# A nanobody against Pantoea TonB

The binder covers a patch of Pantoea TonB made of strands and an adjoining loop, where hydrophobic side chains lie among charged ones. The target sequence may be a single domain of the protein, and the binder is a nanobody of 114 residues.

Target: MKHILTALLIILSASVHAENKIAYPDRAEKLRFGGEVELIYDVSPQGVVSNVRILNVHPKYLFDREVKRQMSNWTFPKNAPKKDVPLKIIFKPI

Starting design: QVQLVESGGGLVQAGGSLRLSCAASGSTSGILSMGWYRQAPGKQRELVAAIYFGTIIKYADSVKGRFTLSRDNAKNTVYLQMNSLKPEDTAVYYCNVRKGGEYWGQGTQVTVSS

Folding the sequences together gives this model.
């Protein structure tokens, strides 16, 4: 019983982060375009992403808008705001 | 997993200088950002300076030109050189590290007297 409770606490922490993902954009994946985006963002008291700031993106104009669009659907615990959370996303074509 | 050790705070007269250091130890691979936040009594904690992804440095507008953040990658240490200090810079300064999770130092007091 103690091991089950410990595993649930670990799973809950990982589940919150694991459910917020960036999918490879379909057209870029089919065309085998790779890239990277480095950004920082905030989390509002309502548990949504806010104030996304792109710090570096390569190639320009390919992944940054789509990354922001997908992040607008992310969810976080309410009443636990965060500031300046860094995120690096690498898109590697197959 | 990450332990932070801050040093360099203290009492200084306006116009003076201090150098803060923050050494990270433990599981330090994969650090995404390191920097300094400060909190004055009755105010919200605010960013002072941080380095992101090892290369990109951001400063609060109130400290630009007076404070300089630098990093010693071999030691996993960031330094905040604080010049031309003002009474308004009086606060507890906290080291912050992000590596998936967020880690804070215990805080070091900086007091600037007129």
């Amino acid at each position: 019983m103690k091991h089950i409770l410990t595993a649930l606490l670990i799973i809950l922490s990982a589940s919150v982060h694991a459910e917020n993902k960036i999918a490879y954009p379909d057209r870029a994946e089919k065309l085998r375009f790779g890239g990277e985006v480095e950004l920082i963002y905030d989390v509002s008291p309502q548990g949504v992403v806010s104030n996304v700031r792109i710090l570096n993106v390569h190639p320009k104009y390919l992944f940054d808008r789509e990354v922001k669009r997908q992040m607008s659907n992310w969810t976080f615990p309410k009443n636990a705001p965060k500031k300046d959370v860094p995120l690096k996303i690498i898109f590697k074509p197959i | 997993q990450v332990q932070l050790v801050e040093s360099g705070g203290g009492l200084v007269q306006a116009g003076g200088s201090l150098r803060l250091s923050c050494a990270a130890s433990g599981s330090t691979s994969g650090i995404l950002s390191m920097g300094w936040y400060r909190q004055a009594p009755g105010k919200q904690r605010e960013l002072v300076a941080a380095i992101y992804f090892g290369t990109i440095i951001k400063y609060a507008d109130s400290v630009k030109g007076r404070f300089t953040l630098s990093r010693d990658n071999a030691k996993n240490t960031v330094y905040l050189q604080m010049n031309s200090l003002k009474p308004e810079d009086t606060a507890v300064y906290y080291c912050n590290v992000r590596k998936g999770g967020e880690y804070w130092g215990q805080g070091t007091q900086v007091t600037v007297s007129s």

Every structure and binding effect described here is computed, not measured. Numbering runs sequentially along each chain and follows no antibody scheme.

The target's strands present Ile40, Leu55, Pro86 and Leu87 together with Glu38 and Lys88, while the loop carries Lys83 and Asp84. The starting binder meets the strands with Leu32 of CDR1 and with Tyr52, Phe53 and Ile56 of CDR2. Its framework Tyr37 and CDR3 Arg98 form hydrogen bonds to the loop. Each candidate is made from the best design so far and compared with it.

Candidate 1. S33L enlarges a CDR1 serine that only grazes target Pro86. The substitution is predicted to make a poorer binder and is dropped. Leu33 rests against Pro86, but binder Tyr37 loses its hydrogen bond to target Asp84, and binder Tyr52 and Arg98 part from target Leu55 and Val85, respectively. The added bulk probably nudges the rest of the interface out of place.

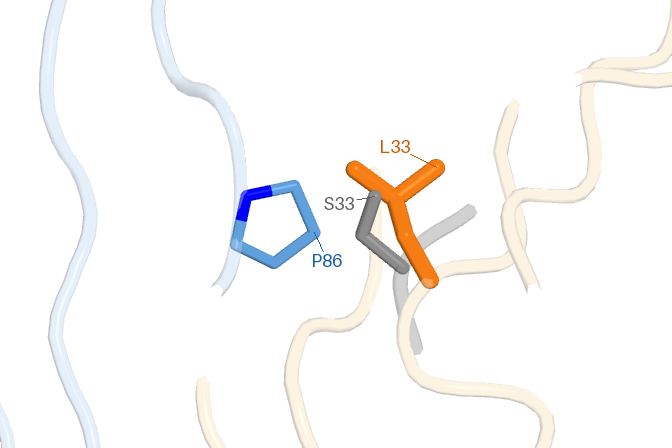
S33L beside target Pro86, with the old side chain in gray, the new one in orange and the target in blue. These views use one predicted model apiece and draw its polar contacts as dashes; the text goes by what most predictions agree on, which may be fewer bonds.

Candidate 2. L32R, Y52W and F53L come together. Binder Leu32 lies against target Pro86, Tyr52 covers target Ile40 and Leu55, and Phe53 sits among target Glu38, Pro86, Leu87 and Lys88. Given these substitutions, the binder is expected to bind far worse, and none is kept. No reliable pose emerges, so there are no new contacts to read, and the loss cannot be assigned to one change.

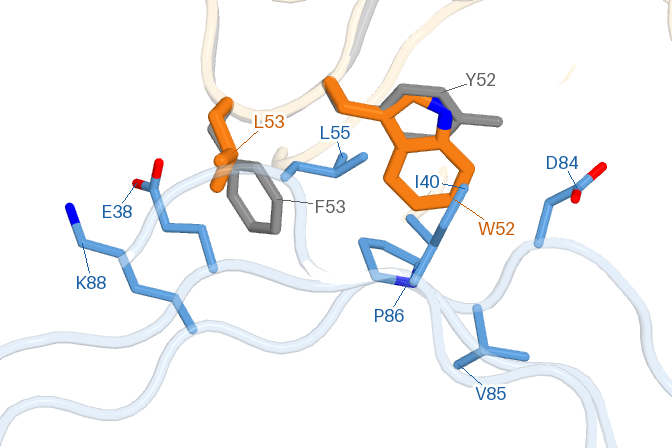
F53L and Y52W laid onto the earlier design's pose, near target Glu38, Ile40, Leu55, Pro86 and Lys88.

Candidate 3. K58Y replaces a CDR2 lysine that just brushes target Leu55. The prediction is that binding stays about the same, so the starting design stands. Tyr58 finds no lasting contact. Binder Tyr52 picks up target Pro86, and binder Arg98 shifts its packing from target Val85 to Asp84. A ring at position 58 seems to have nothing useful to lie against.

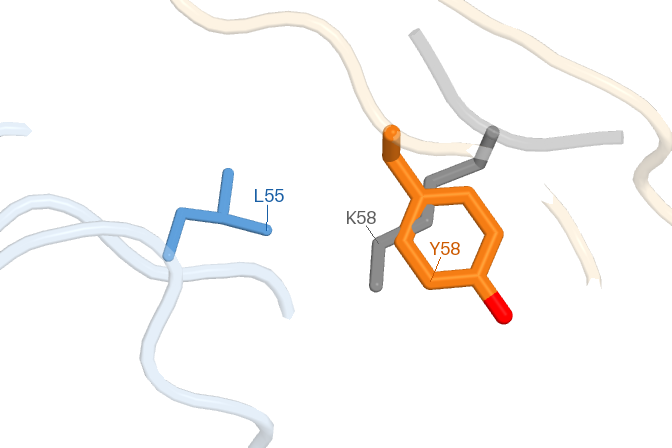
K58Y beside target Leu55.

Candidate 4. Y52V puts a small branched side chain in place of the CDR2 ring that covers target Ile40 and Leu55. The computed verdict is strongly detrimental, and tyrosine stays. The binder can no longer be placed with confidence. Valine is hydrophobic too, so the likely shortfall is in reach and flat surface, both of which a ring offers to these two aliphatic residues.

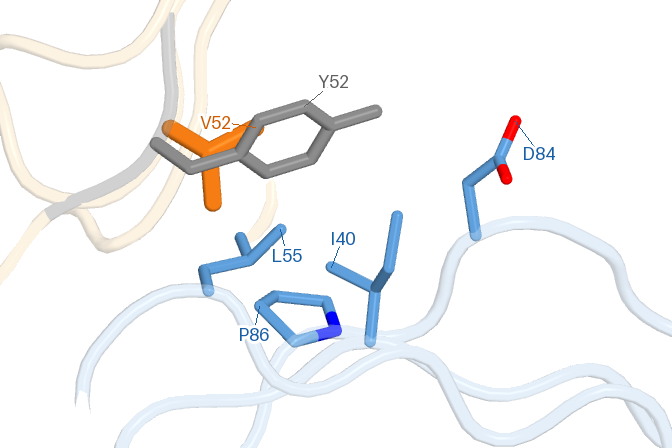
Y52V with target Ile40, Leu55, Asp84 and Pro86.

Candidate 5. F53A removes the CDR2 ring that sits among target Glu38, Pro86, Leu87 and Lys88. In predicted binding, the variant is severely impaired, and it is set aside. Its position on the target becomes uncertain. A phenyl ring can lie against proline and the carbon stems of glutamate and lysine, and a methyl group presumably leaves most of that surface bare.

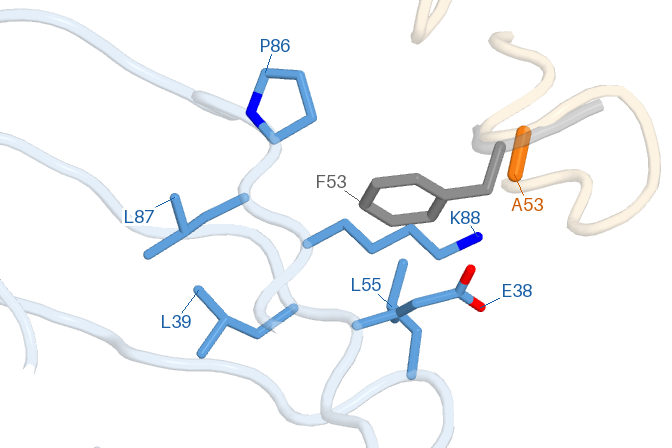
F53A laid onto the earlier design's pose, among target Glu38, Pro86, Leu87 and Lys88.

Candidate 6. S33G, K58Q and R98M alter all three CDRs. Binder Ser33 and Lys58 skim target Pro86 and Leu55, respectively, while Arg98 hydrogen-bonds to the target backbone at Lys83 and Asp84 and leans on Val85 and Pro86. According to the model, the set probably lowers affinity, and it is not kept. Gly33 has no stable contact, Gln58 still skims Leu55, and Met98 retains only Pro86. Methionine cannot replace arginine's hydrogen bonds, a plausible cause that this candidate does not isolate.

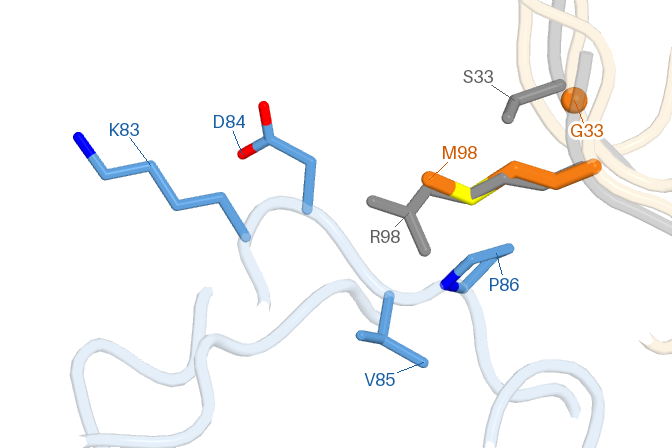
R98M and S33G with target Lys83, Asp84, Val85 and Pro86.

Candidate 7. Y52F takes the hydroxyl off the ring that covers target Ile40 and Leu55. It is predicted to make a better binder and becomes the best design so far. Phe52 keeps both contacts and adds target Asp84, while binder Lys58 now reaches target Ile40. The hydroxyl may be costly to bury on this hydrophobic patch, or its removal may let the ring settle more closely.

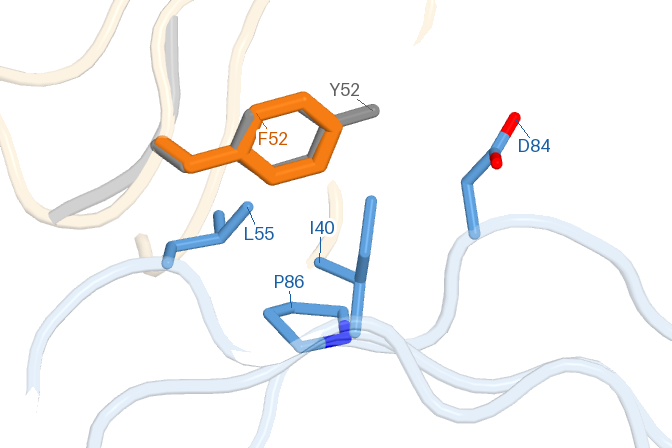
Y52F with target Ile40, Leu55, Asp84 and Pro86.

Candidate 8. L32F, S33M and F53R change the binder residues around target Pro86. Leu32 rests on it, Ser33 grazes it, and Phe53 touches it along with target Glu38, Leu39, Leu55, Leu87 and Lys88. With these substitutions, the binder is expected to bind much worse, and they are discarded. No dependable pose is found. A charged arginine may be ill suited to the phenyl ring's site, though crowding from the larger CDR1 residues could also contribute.

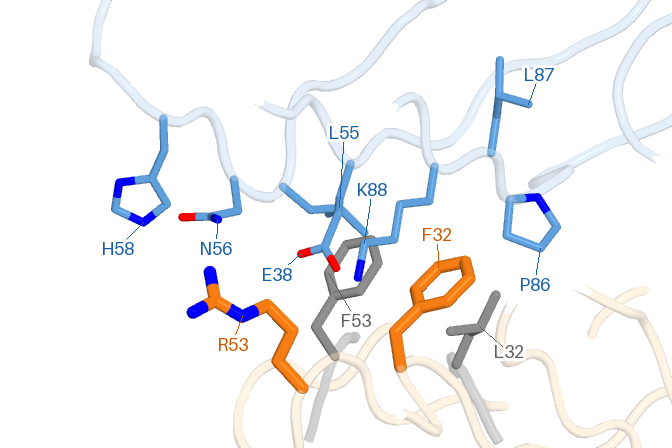
F53R and L32F near target Glu38, Leu55, Pro86, Leu87 and Lys88.

Candidate 9. L32N, F52Y and F53V make the binder's leucine on target Pro86 polar, restore the hydroxyl to the ring on target Ile40, Leu55 and Asp84, and shrink the side chain spanning target Glu38, Pro86 and their neighbors. The prediction is that binding weakens greatly, so the Y52F design remains the best so far. The complex is too uncertain to interpret. Losing the ring at 53 and undoing Y52F are both likely costs, while the asparagine's share is unknown.

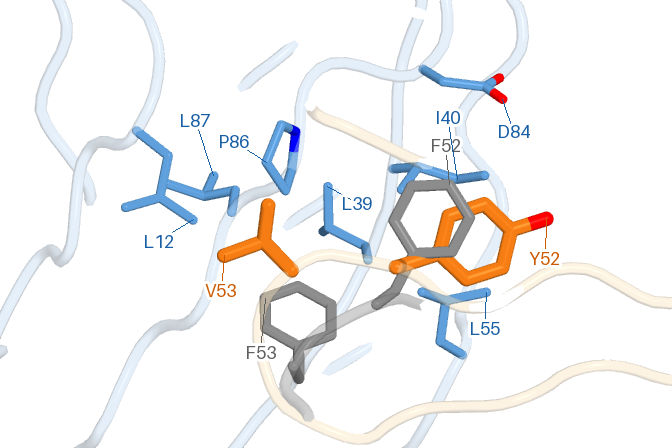
F53V and F52Y near target Leu39, Ile40, Leu55, Asp84, Pro86 and Leu87.

Candidate 10. I56T, K99A and G101A change a CDR2 isoleucine lying on target Leu55 and two CDR3 residues with no regular target contact. The computed verdict is beneficial, and all three are carried forward. Thr56 keeps Leu55 and hydrogen-bonds to target Glu38, while neither alanine engages the target. Binder Arg98 regains a hydrogen bond to the target's Asp84 backbone, Phe52 trades target Asp84 for Pro86, and Phe53 gives up target Leu39 and Leu55. Threonine's methyl and hydroxyl seem suited to a site between a leucine and a carboxylate, but the alanines may help by shaping CDR3, so the credit stays with the group.

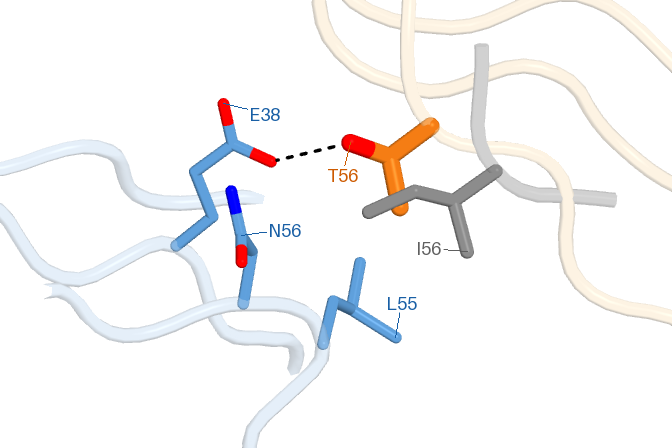
I56T with target Glu38, Leu55 and Asn56.

Candidate 11. R98S shortens the arginine that bonds to the target backbone at Lys83 and Asp84 and lies along Asp84 and Pro86. Predicted binding is impaired, and arginine stays. Ser98 touches only Pro86, and the pose shifts. Binder Tyr37 and Thr56 lose their hydrogen bonds to target Asp84 and Glu38, and both CDR2 rings rearrange their contacts. Serine is probably too short to tether the binder to the loop.

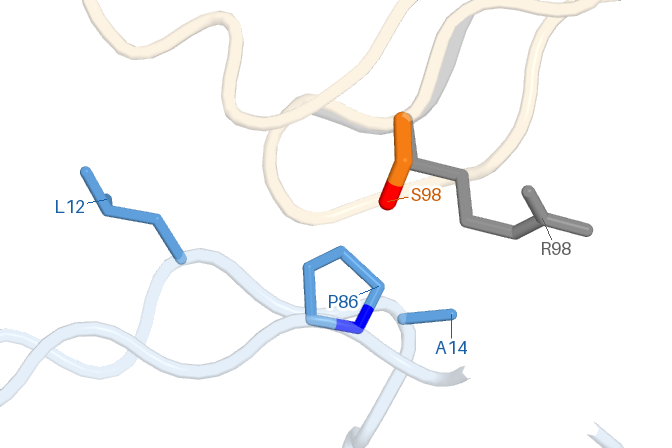
R98S, with the old binder laid onto the new pose, near target Leu12, Ala14 and Pro86.

Candidate 12. M34W, K58I and A101T come together. Binder Lys58 lies across target Ile40 and Leu55, whereas Met34 in CDR1 and Ala101 in CDR3 make no lasting contact. According to the model, affinity probably changes little, and the set is not adopted. Ile58 keeps only Leu55, and Trp34 and Thr101 stay off the target. The CDR2 rings adjust, and binder Thr56 loses its hydrogen bond to target Glu38, which suggests that this bond is dispensable or is compensated here.

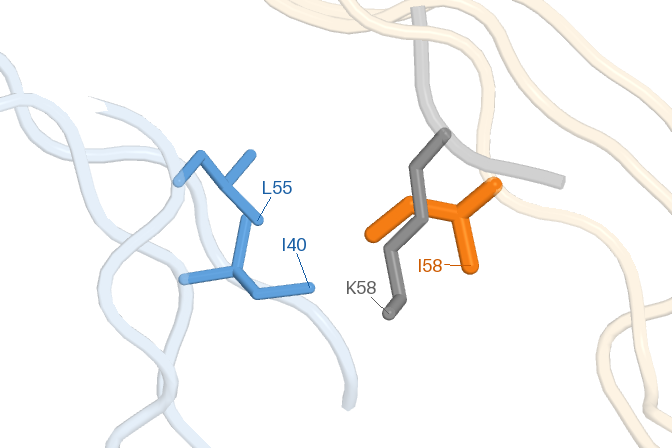
K58I with target Ile40 and Leu55.

Candidate 13. F52Y, F53A and T55L all fall in CDR2. Binder Phe52 covers target Ile40, Leu55 and Pro86, Phe53 meets target Glu38 and Pro86 through Lys88, and Thr55 just reaches target Glu38. The combination is predicted to make a far poorer binder and is dropped. It yields no trustworthy pose. F53A alone has a similar outcome in candidate 5 and could account for this one, so little can be inferred about T55L.

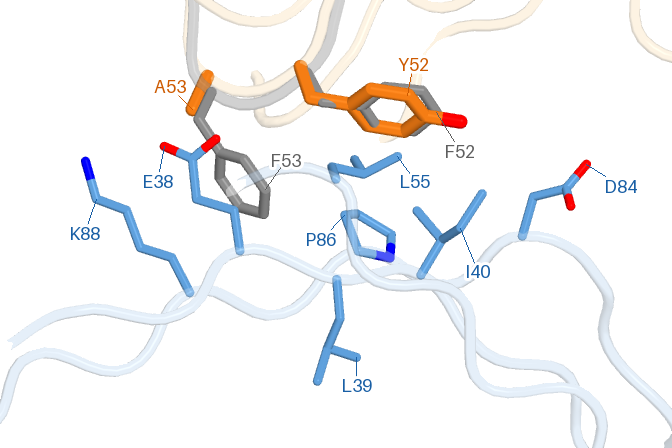
F52Y and F53A laid onto the earlier design's pose, near target Glu38, Ile40, Leu55, Pro86 and Lys88.

Candidate 14. R98L puts a hydrophobic side chain where arginine bonds to the backbone of target Lys83 and Asp84 and rests on Asp84 and Pro86. Given leucine, the binder is expected to bind far worse, so arginine is retained. The binder has no well-defined placement. Like methionine and serine, leucine lacks the pairing of length and hydrogen-bond donors that this loop appears to call for.

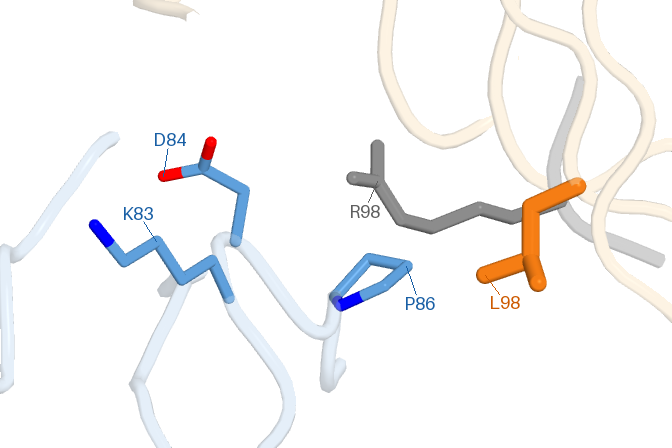
R98L with target Lys83, Asp84 and Pro86.

Candidate 15. L32V trims the CDR1 leucine resting on target Pro86. The prediction is that binding is essentially unchanged, and leucine stays. Val32 makes the same contact, so a smaller aliphatic side chain seems sufficient beside the proline.

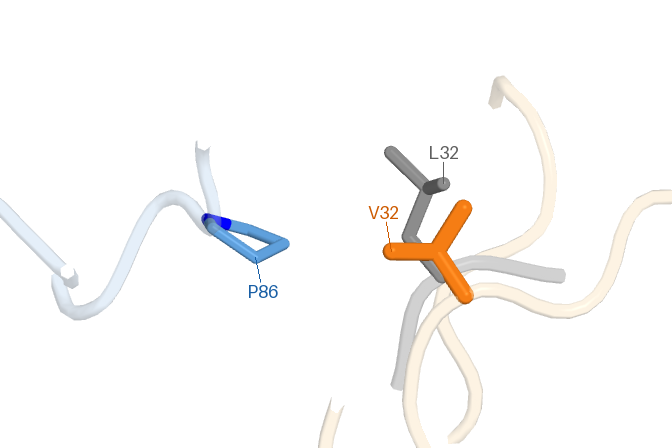
L32V beside target Pro86.

Candidate 16. F53I exchanges the ring among target Glu38, Pro86, Leu87 and Lys88 for a branched aliphatic side chain. Modelled affinity falls sharply, and phenylalanine is kept. No convincing pose remains. Taken with the alanine result, this suggests that hydrophobicity alone is not enough and that the site favors a broad, flat ring.

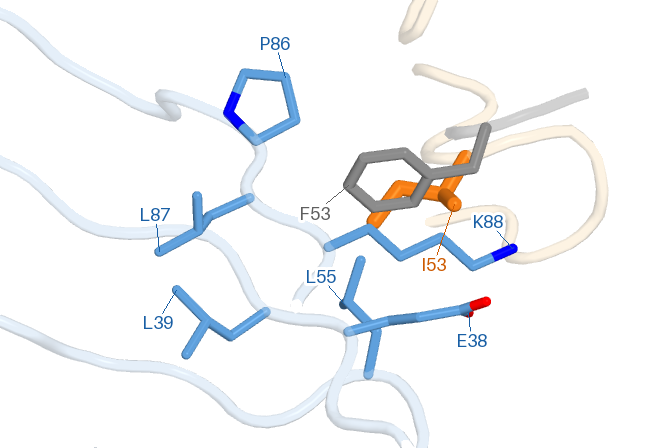
F53I among target Glu38, Leu39, Leu55, Pro86, Leu87 and Lys88.

The best design overall is candidate 10, which carries Y52F, I56T, K99A and G101A. It is predicted to bind far better than the starting design, and its interface is modelled with confidence.

Final design: QVQLVESGGGLVQAGGSLRLSCAASGSTSGILSMGWYRQAPGKQRELVAAIFFGTTIKYADSVKGRFTLSRDNAKNTVYLQMNSLKPEDTAVYYCNVRAGAEYWGQGTQVTVSS

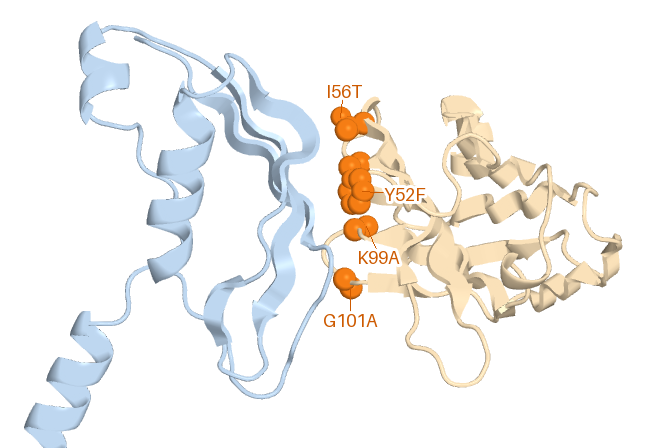
The final complex, with the target in pale blue, the binder in pale orange and the side chains that differ from the start as orange spheres.

For this target, the predictions favor two adjacent aromatic rings on the strands and a long hydrogen-bond donor at the loop. At binder position 52, over target Ile40, Leu55 and Pro86, phenylalanine does better than tyrosine, and valine does far worse. Position 53 favors phenylalanine among target Glu38, Pro86, Leu87 and Lys88, although no other aromatic residue is tested there. Position 98 favors arginine, which reaches the backbone of target Lys83 and Asp84. Binder Tyr37 also bonds to Asp84, but it is never substituted, so its contribution is unknown.

The edges look more tolerant. Binder position 32 accepts leucine or valine, and position 58 shows no clear preference. Threonine at 56 fits between target Glu38 and Leu55, though its predicted benefit is seen only together with the two CDR3 alanines. The predictions argue against a bulky leucine at 33, against giving up either ring at 52 and 53, and against a short or purely hydrophobic side chain at 98.